Nanobody variants against a DUF469 domain-containing protein

The chemical problem at this site is its mixture. Acidic and basic side chains sit close to exposed aromatic rings and small nonpolar residues, so a binder has to pair charges and cover greasy surface within one footprint. The target is a DUF469 domain-containing protein from Uliginosibacterium, and the binder is a nanobody, a single antibody domain that makes most of its contacts through three loops, CDR1, CDR2 and CDR3. Every structure and every binding effect described here is computed; nothing has been measured.

Target sequence: MTNRPVPSATWLHRLNPRQRKKLRVGEYRETGFELRLVFSEALDARAYMPVWEGLRACAREEGLMLVGLGGQLPLSETDAFVCSEGPGTVREEARQAVLDWLKTQVSVREVEAGPLKDAWYGW

Starting nanobody: EVQLVESGGGLVQPGGSLRLSCAASGGTVRAVMSGWFRQAPGKEREFVAAIRPSLGIAAYADSVKGRFTISADNSKNTAYLQMNSLKPEDTAVYYCAKRYLDGSSDWGQGTLVTVSS

In silico complex, binder last:
């Protein structure tokens, strides 16, 4: 399916800022990437805490935030959506920085990361 | 080989309710996001709702907020759209879509919803 549900540039010009914010288009466009982590073994809270804190710190250094990283302890895998902390889009360099940091984590067996895409309209 | 199959469409009177289902068959890949879109005769396809089930967040088009609820059952790899207080302007072919971690998407063939006296 190749049809675009997101309005055209002409349609975007007809919207006021409040409408663009509601629709998350134009200057309010949200982008990011999907993240799935699989751990080498199920982690209790003590083992998960350094990964959780470190990943959020790494993301913050890049101007990013994460939504997710939850689940039932002991945790064998988790998901997140990584996006810009403020208005704007996510740079590929920032995505790569997060992935590089995760490669240093011995408790993380597998990292799956999606490409940068629109958070809601990139279908 | 994943096939998305919508069901639950049909004819309903204004003010009525329908529940649409979107089931995936032929695959085991879990979607990171499920969505519903619709296209009325002579109009462009429009976004209706999307959900990220693992993150517990959803978004809705303004025209359906408060009336429609998107949900998902990850154990069945199925997404749902509960449509309440249906209006004639909700008449459309409803398409489900699933977005995967690798950025690819699958689309269903559509199910017709007609809201008419």
């Amino acid at each position: 399916m190749t049809n675009r549900p997101v309005p055209s540039a002409t349609w975007l010009h007809r919207l006021n800022p409040r409408q663009r914010k509601k629709l998350r288009v134009g200057e309010y466009r949200e982008t990011g990437f999907e993240l799935r982590l699989v751990f080498s073994e199920a982690l209790d809270a003590r083992a998960y805490m350094p990964v959780w804190e470190g990943l959020r710190a790494c993301a913050r250094e890049e101007g990013l935030m994460l939504v997710g990283l939850g689940g039932q302890l002991p945790l064998s895998e988790t998901d997140a959506f990584v996006c810009s902390e403020g208005p704007g889009t996510v740079r590929e360099e920032a995505r790569q920085a997060v992935l590089d940091w995760l490669k240093t984590q011995v408790s993380v067996r597998e990292v799956e990361a999606g490409p940068l895409k629109d958070a809601w309209y990139g279908w | 080989e994943v096939q998305l199959v919508e069901s639950g469409g049909g004819l309903v009177q204004p003010g009525g309710s329908l529940r649409l289902s979107c089931a995936a068959s032929g695959g085991t890949v879990r979607a990171v996001m499920s969505g519903w879109f619709r296209q009325a005769p002579g109009k462009e396809r429009e976004f209706v709702a999307a959900i990220r089930p693992s993150l517990g967040i959803a978004a809705y088009a303004d025209s359906v907020k408060g009336r429609f609820t998107i949900s998902a059952d990850n154990s069945k790899n199925t997404a749902y759209l509960q449509m309440n207080s249906l209006k004639p302007e909700d008449t459309a072919v409803y398409y489900c879509a699933k977005r995967y971690l690798d950025g690819s998407s699958d689309w269903g063939q559509g199910t017709l919803v007609t809201v008419s006296s």

Residues are numbered sequentially along each chain as shown, not by an antibody scheme. In the starting model, binder Arg52 (CDR2) and Arg99 (CDR3) both form salt bridges with target Glu34. Binder Met33 (CDR1) lies against target Trp120 and Trp123, while binder Leu55 (CDR2) covers target Val67, Ala80 and Phe81. Binder Leu101 (CDR3) rests on target Arg36, Glu112 and Ala113. This design is the first current lead.

The first variant is p.Met33Leu + p.Ser105Asp, in CDR1 and CDR3. Annotation: probably a worse binder, by prediction. In the current lead, Met33 touches target Trp120 and Trp123, and Ser105 also touches Trp123. The variant's modelled placement is too uncertain to read new contacts from. A negative charge beside an aromatic ring may be poorly accommodated, but the two swaps are not separated. The starting design remains the lead.

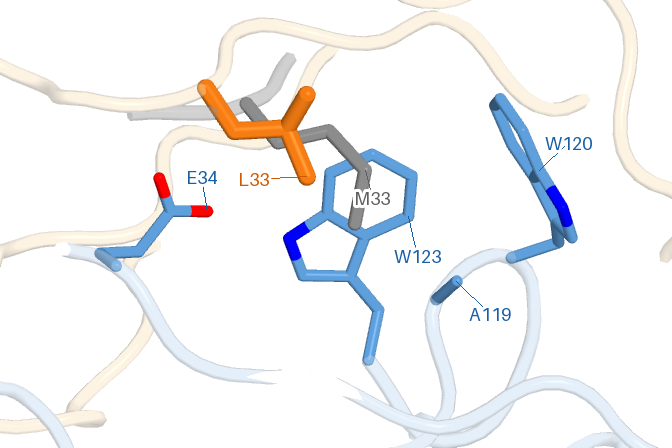
Close-up of p.Met33Leu, with the old side chain in gray, the new one in orange and target residues, including Trp120 and Trp123, in blue. The close-ups each come from a single predicted structure, whose polar contacts are dashed; some don't hold up in repeat predictions, and the text doesn't count them.

The next variant, p.Arg52Met + p.Leu55Ile, changes two CDR2 positions. If the binder is edited this way, it is predicted to bind the target much less strongly. Arg52 pairs with target Glu34, lies against Phe81 and hydrogen-bonds to the backbone of Ala119; Leu55 covers Val67, Ala80 and Phe81. No reliable pose replaces these contacts. Methionine cannot supply arginine's positive charge, which probably matters here, though the isoleucine swap may share the blame. The lead is unchanged.

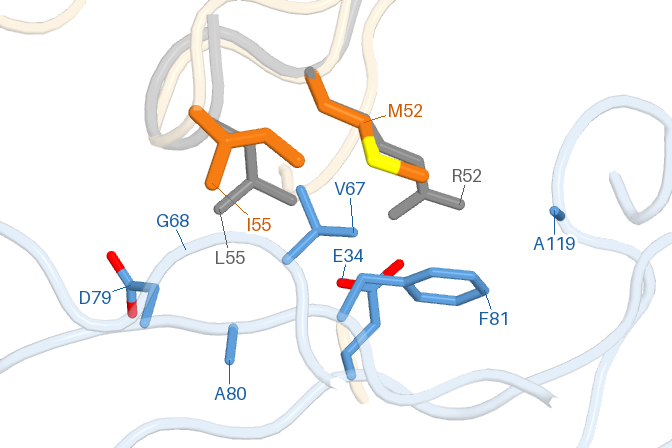
Close-up of p.Arg52Met and p.Leu55Ile, laid onto the earlier design's pose, near target Glu34, Phe81 and Ala119.

Now p.Gly103Arg, in CDR3. Taken alone, this variant may well bind the target far less tightly than the current lead, according to the model. Gly103 makes a hydrogen bond through its own backbone to target Lys117, and the variant yields no dependable pose in which to look for it. A plausible reason is size: a long side chain now has to fit where there was none. The lead stays as it was.

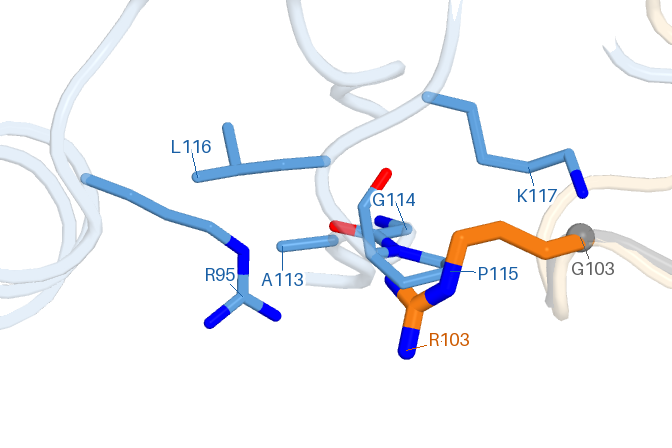
Close-up of p.Gly103Arg, laid onto the earlier design's pose, near target Pro115, Leu116 and Lys117.

The variant p.Ile51Thr + p.Leu55Phe returns to CDR2. Predicted binding affinity following the two swaps turns out higher. Residue 51 has no steady target contact before or after. Phe55 keeps Leu55's contacts with target Val67, Ala80 and Phe81 and adds Gly68 and Asp79. Elsewhere, binder Trp107 gains contact with target Trp123, while binder Arg30 loses its salt bridge with Asp79. The larger nonpolar side chain may help by covering more surface, but the gain cannot be assigned to either swap. Both are carried forward in the new current lead.

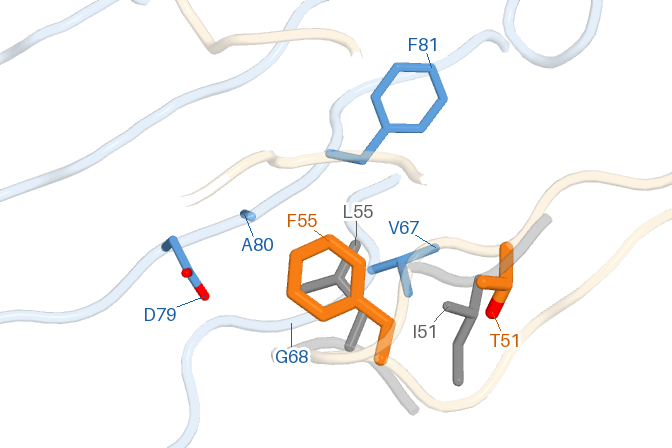
Close-up of p.Leu55Phe and p.Ile51Thr, with target Val67, Gly68, Asp79, Ala80 and Phe81.

Next door in CDR2 is p.Ser54Arg. Annotation: probably a better binder, by prediction. In the current lead Ser54 has only marginal contact with target Asp79. Arg54 lies against that residue and forms a salt bridge with it. Opposite charges offer a simple explanation, and here a single swap accounts for the change. Arg54 is kept, and this variant becomes the current lead.

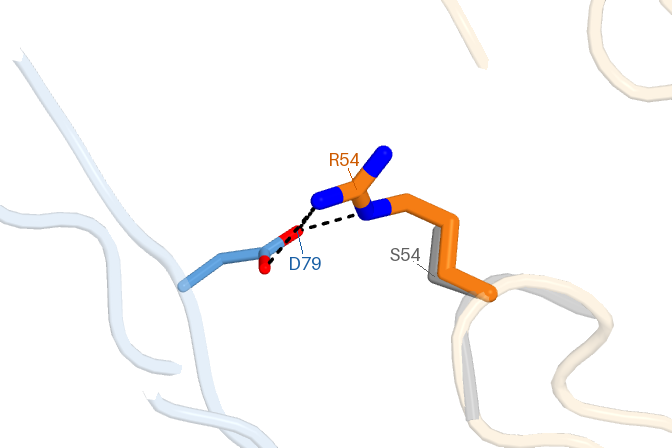
Close-up of p.Ser54Arg beside target Asp79.

The variant p.Phe55Trp + p.Ile57Ser changes two more CDR2 side chains. If the binder carries both, it is expected to bind the target much less strongly. Trp55 still reaches target Val67, Gly68, Asp79 and Phe81 but loses Ala80. Ser57 keeps only a trace of Ile57's contact with Trp120. Small, polar serine is probably a weaker partner for that aromatic surface, although Trp55 could also contribute to the loss. The current lead keeps Phe55 and Ile57.

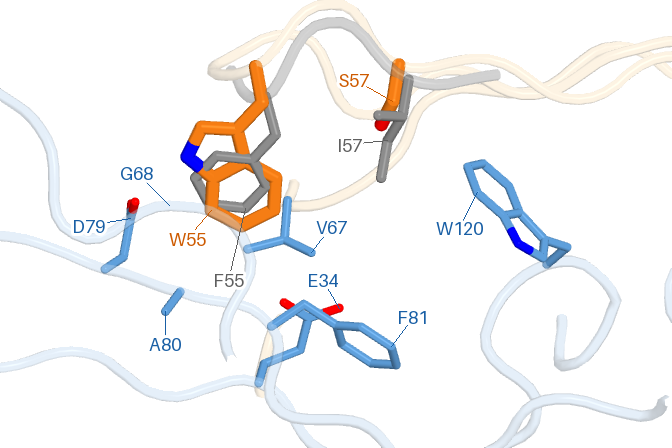
Close-up of p.Phe55Trp and p.Ile57Ser, with target residues including Val67, Phe81 and Trp120.

Position 55 is then tested by itself with p.Phe55Leu. Taken alone, this variant may well bind the target about as tightly as the current lead, by prediction. Leu55 retains contact with target Val67, Asp79, Ala80 and Phe81, giving up only Gly68, and binder Ala50 regains contact with Trp120. Both side chains are nonpolar and fill much the same patch, which probably explains the tie. It also leaves open how much Phe55 contributed to the earlier gain. Phe55 stays in the lead.

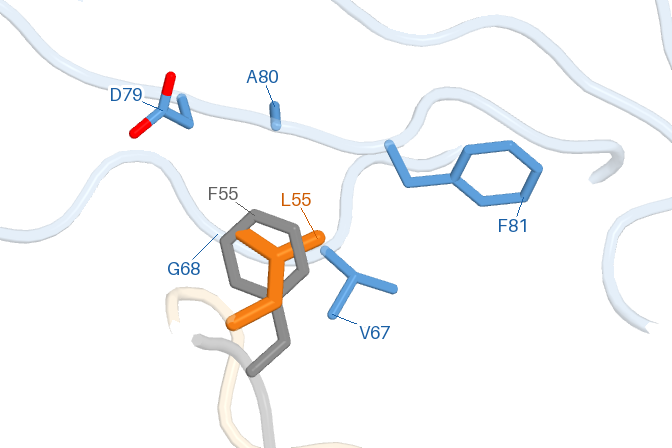
Close-up of p.Phe55Leu, with target Val67, Gly68, Asp79, Ala80 and Phe81.

The variant p.Phe55Ala + p.Arg99Leu pairs a CDR2 swap with one in CDR3. Predicted binding affinity following these swaps turns out far lower. Phe55 covers the nonpolar patch around target Val67 and Phe81. Arg99 pairs with Glu34, touches Lys117 and Trp123, and hydrogen-bonds to the backbones of Asp118 and Gly122. The variant has no trustworthy pose. Losing bulk at 55 and positive charge at 99 would each be expected to hurt, and their shares are unknown. Neither is adopted.

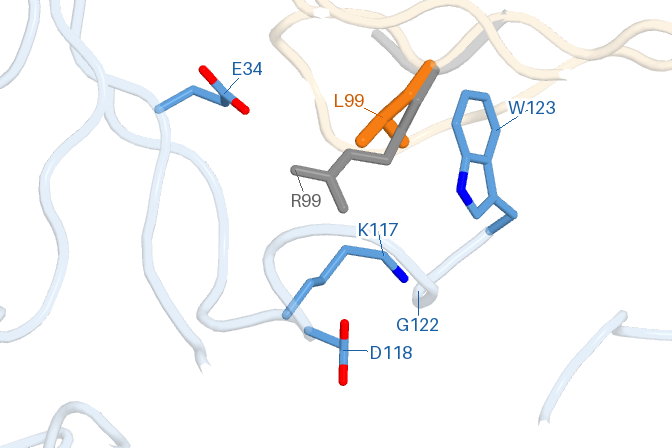
Close-up of p.Arg99Leu, laid onto the earlier design's pose, near target Glu34, Lys117, Asp118, Gly122 and Trp123.

In CDR3, p.Leu101Arg puts a charge at a nonpolar position. Annotation: probably a much worse binder, by prediction. Leu101 rests on target Glu112 and Ala113 in the current lead, and the variant's pose is too uncertain to show what Arg101 does. Acidic Glu34 and Glu112 lie nearby, but so does basic Arg36, so charge alone does not explain the result. Leu101 stays.

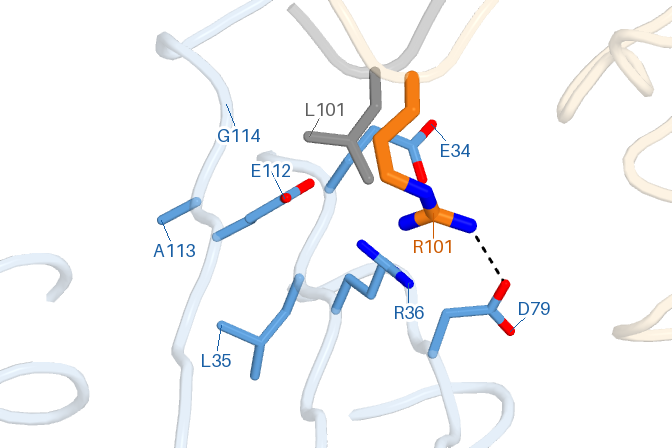
Close-up of p.Leu101Arg near target Glu34, Arg36, Glu112 and Ala113.

The same position takes an uncharged side chain in p.Leu101Met. If the binder is edited this way, it is predicted to bind the target about as strongly. The contacts move: Met101 touches target Glu34 instead of Glu112 and Ala113. Two flexible nonpolar side chains seem to be interchangeable here, even with different neighbors. With no predicted advantage, the swap is not carried forward.

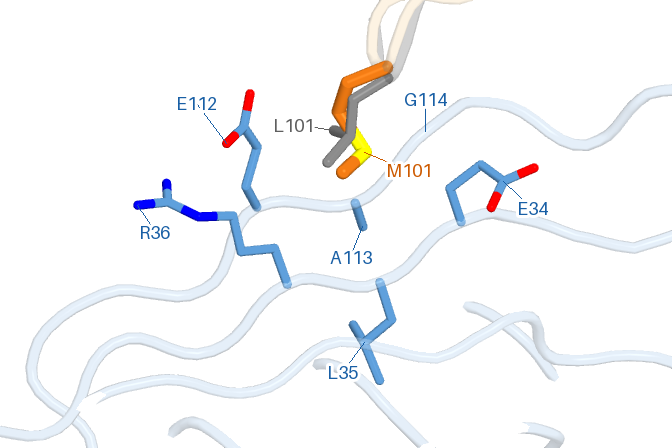
Close-up of p.Leu101Met, with target Glu34, Arg36, Glu112 and Ala113.

Back in CDR2, p.Arg54Ile removes a charge. Taken alone, this variant may well bind the target less tightly than the current lead, by prediction. Arg54's salt bridge with target Asp79 disappears, and Ile54 has only slight contact with that residue. Binder Met33 also loses its contact with Trp120. An uncharged, nonpolar side chain is probably a poor match for an acid. Arg54 is retained.

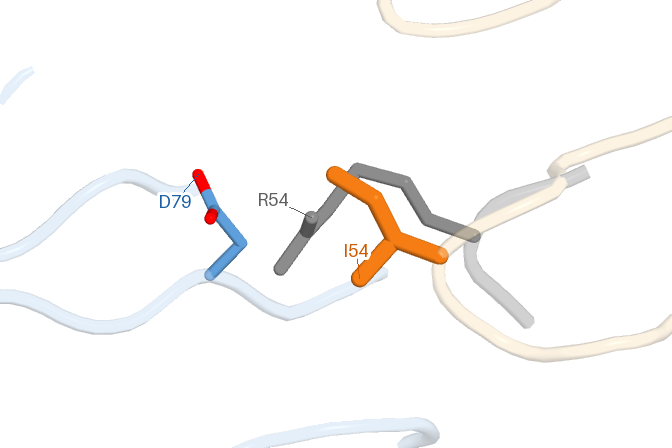
Close-up of p.Arg54Ile beside target Asp79.

The variant p.Arg52Gly + p.Ser105His combines CDR2 and CDR3 swaps. Predicted binding affinity following them turns out far lower. Glycine has no side chain with which to replace Arg52's salt bridge to target Glu34, its contact with Phe81 or its hydrogen bond to Ala119. Ser105 has only a light touch on Trp123 in the current lead. Loss of the arginine is the likelier problem, but the pair does not prove it, and no confident contacts can be read. The lead is unchanged.

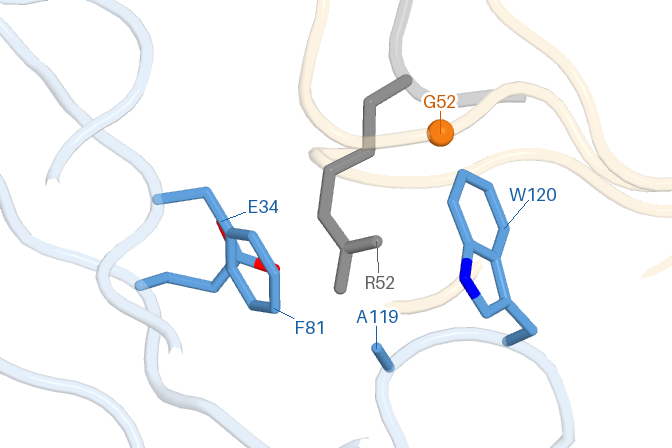
Close-up of p.Arg52Gly, laid onto the earlier design's pose, near target Glu34, Phe81, Ala119 and Trp120.

Two neighboring CDR1 residues change in p.Met33Phe + p.Ser34Asp. Annotation: probably a much worse binder, by prediction. Met33 lies against target Trp120 and Trp123, while Ser34 makes minor contact with Trp123. The variant gives no dependable pose. The rigid ring at 33 or the new charge at 34 could be at fault, and this pair cannot say which. Met33 and Ser34 remain.

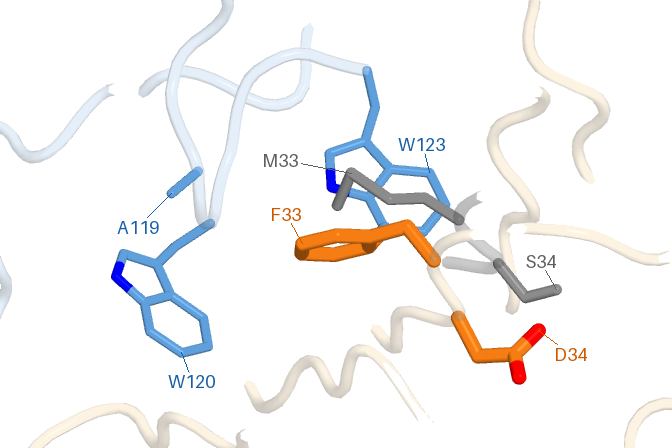
Close-up of p.Met33Phe and p.Ser34Asp near target Ala119, Trp120 and Trp123.

The variant p.Arg52Lys + p.Leu101Phe spans CDR2 and CDR3. If the binder is edited this way, it is predicted to bind the target less strongly. Lys52 keeps all of Arg52's listed contacts, with target Glu34, Phe81 and the Ala119 backbone. Phe101 touches more than Leu101 did, adding Glu34, Arg36 and Gly114 to Glu112 and Ala113. These contacts do not explain the loss, and neither swap can be singled out. The lead keeps Arg52 and Leu101.

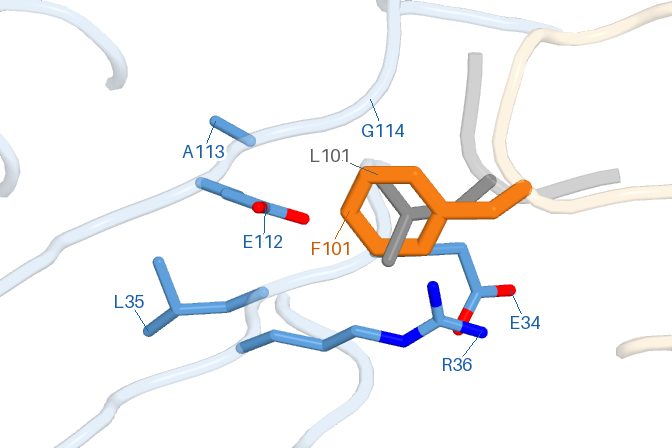
Close-up of p.Leu101Phe, with target Glu34, Arg36, Glu112, Ala113 and Gly114.

In CDR1, p.Ser34Met is tried by itself. Taken alone, this variant may well bind the target about as tightly as the current lead, by prediction. Both Ser34 and Met34 have only slight contact with target Trp123. A position so lightly engaged probably has little to gain from a larger nonpolar side chain. Ser34 stays.

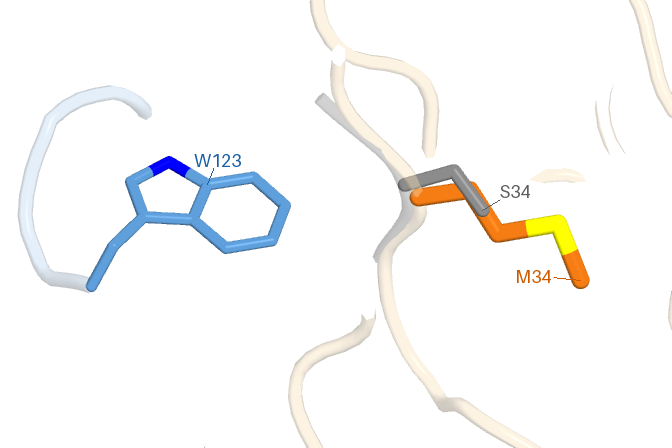
Close-up of p.Ser34Met beside target Trp123.

Its neighbor changes in p.Met33Trp. Predicted binding affinity following this single swap turns out far lower. Met33 already rests on target Trp120 and Trp123, and no trustworthy pose shows Trp33 doing the same. The bulkier, rigid side chain probably does not fit, although aromatic partners are close by. Met33 is kept.

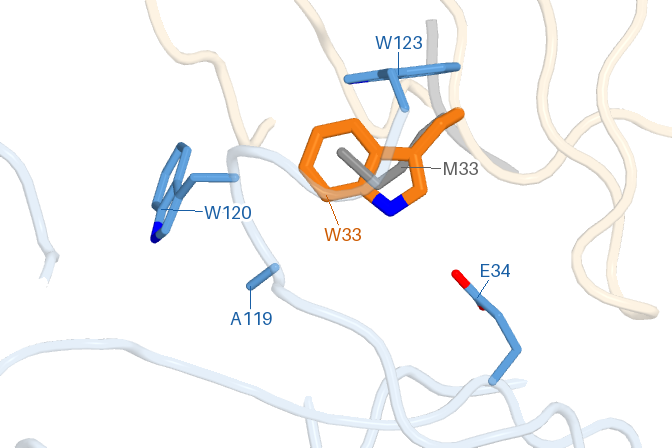
Close-up of p.Met33Trp near target Glu34, Ala119, Trp120 and Trp123.

In CDR2, p.Arg54Asn exchanges a charged side chain for a shorter, neutral polar one. Annotation: probably a worse binder, by prediction. Asn54 makes a hydrogen bond to target Asp79, where Arg54 forms a salt bridge. Polarity survives but positive charge does not, which probably accounts for the drop. Arg54 stays in the lead.

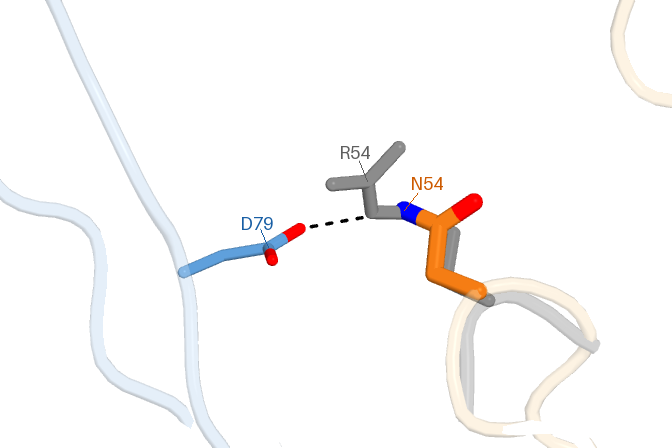
Close-up of p.Arg54Asn beside target Asp79.

The overall best is therefore the design carrying p.Ile51Thr + p.Ser54Arg + p.Leu55Phe. It is predicted to bind far better than the starting nanobody, with moderate confidence in the modelled interface.

Final nanobody: EVQLVESGGGLVQPGGSLRLSCAASGGTVRAVMSGWFRQAPGKEREFVAATRPRFGIAAYADSVKGRFTISADNSKNTAYLQMNSLKPEDTAVYYCAKRYLDGSSDWGQGTLVTVSS

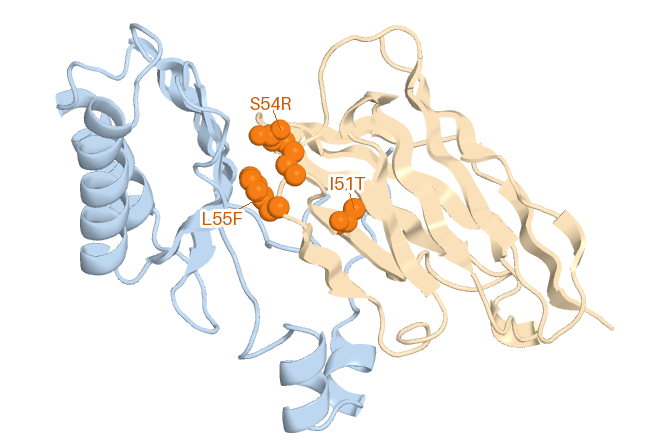
The whole final complex, with the target in pale blue, the binder in pale orange and the side chains that differ from the start as orange spheres.

What the predictions favor at this target is positive charge facing its acids and well-fitted nonpolar side chains over its greasy patches. The clearest case is binder position 54: arginine beside target Asp79 is preferred to serine, isoleucine and asparagine. Arginine at 52 and 99, both paired with target Glu34, also looks worth keeping, though every swap there came with another. Lysine at 52 preserves the contacts, yet its variant still ranks lower.

Position 55 wants nonpolar bulk over target Val67, Ala80 and Phe81. Phenylalanine and leucine are predicted to be about equal; alanine, isoleucine and tryptophan appear only in losing pairs. Position 101 accepts leucine or methionine but not arginine, and phenylalanine is unproven. At 33, methionine suits target Trp120 and Trp123, and tryptophan is clearly disfavored; leucine and phenylalanine fare badly only in company. Isoleucine at 57 is a sensible nonpolar partner for Trp120, with serine doubtful. Glycine at 103 should not become arginine. Position 34 tolerates serine or methionine and offers little leverage. More contacts, or a larger aromatic side chain, do not by themselves predict a better binder here.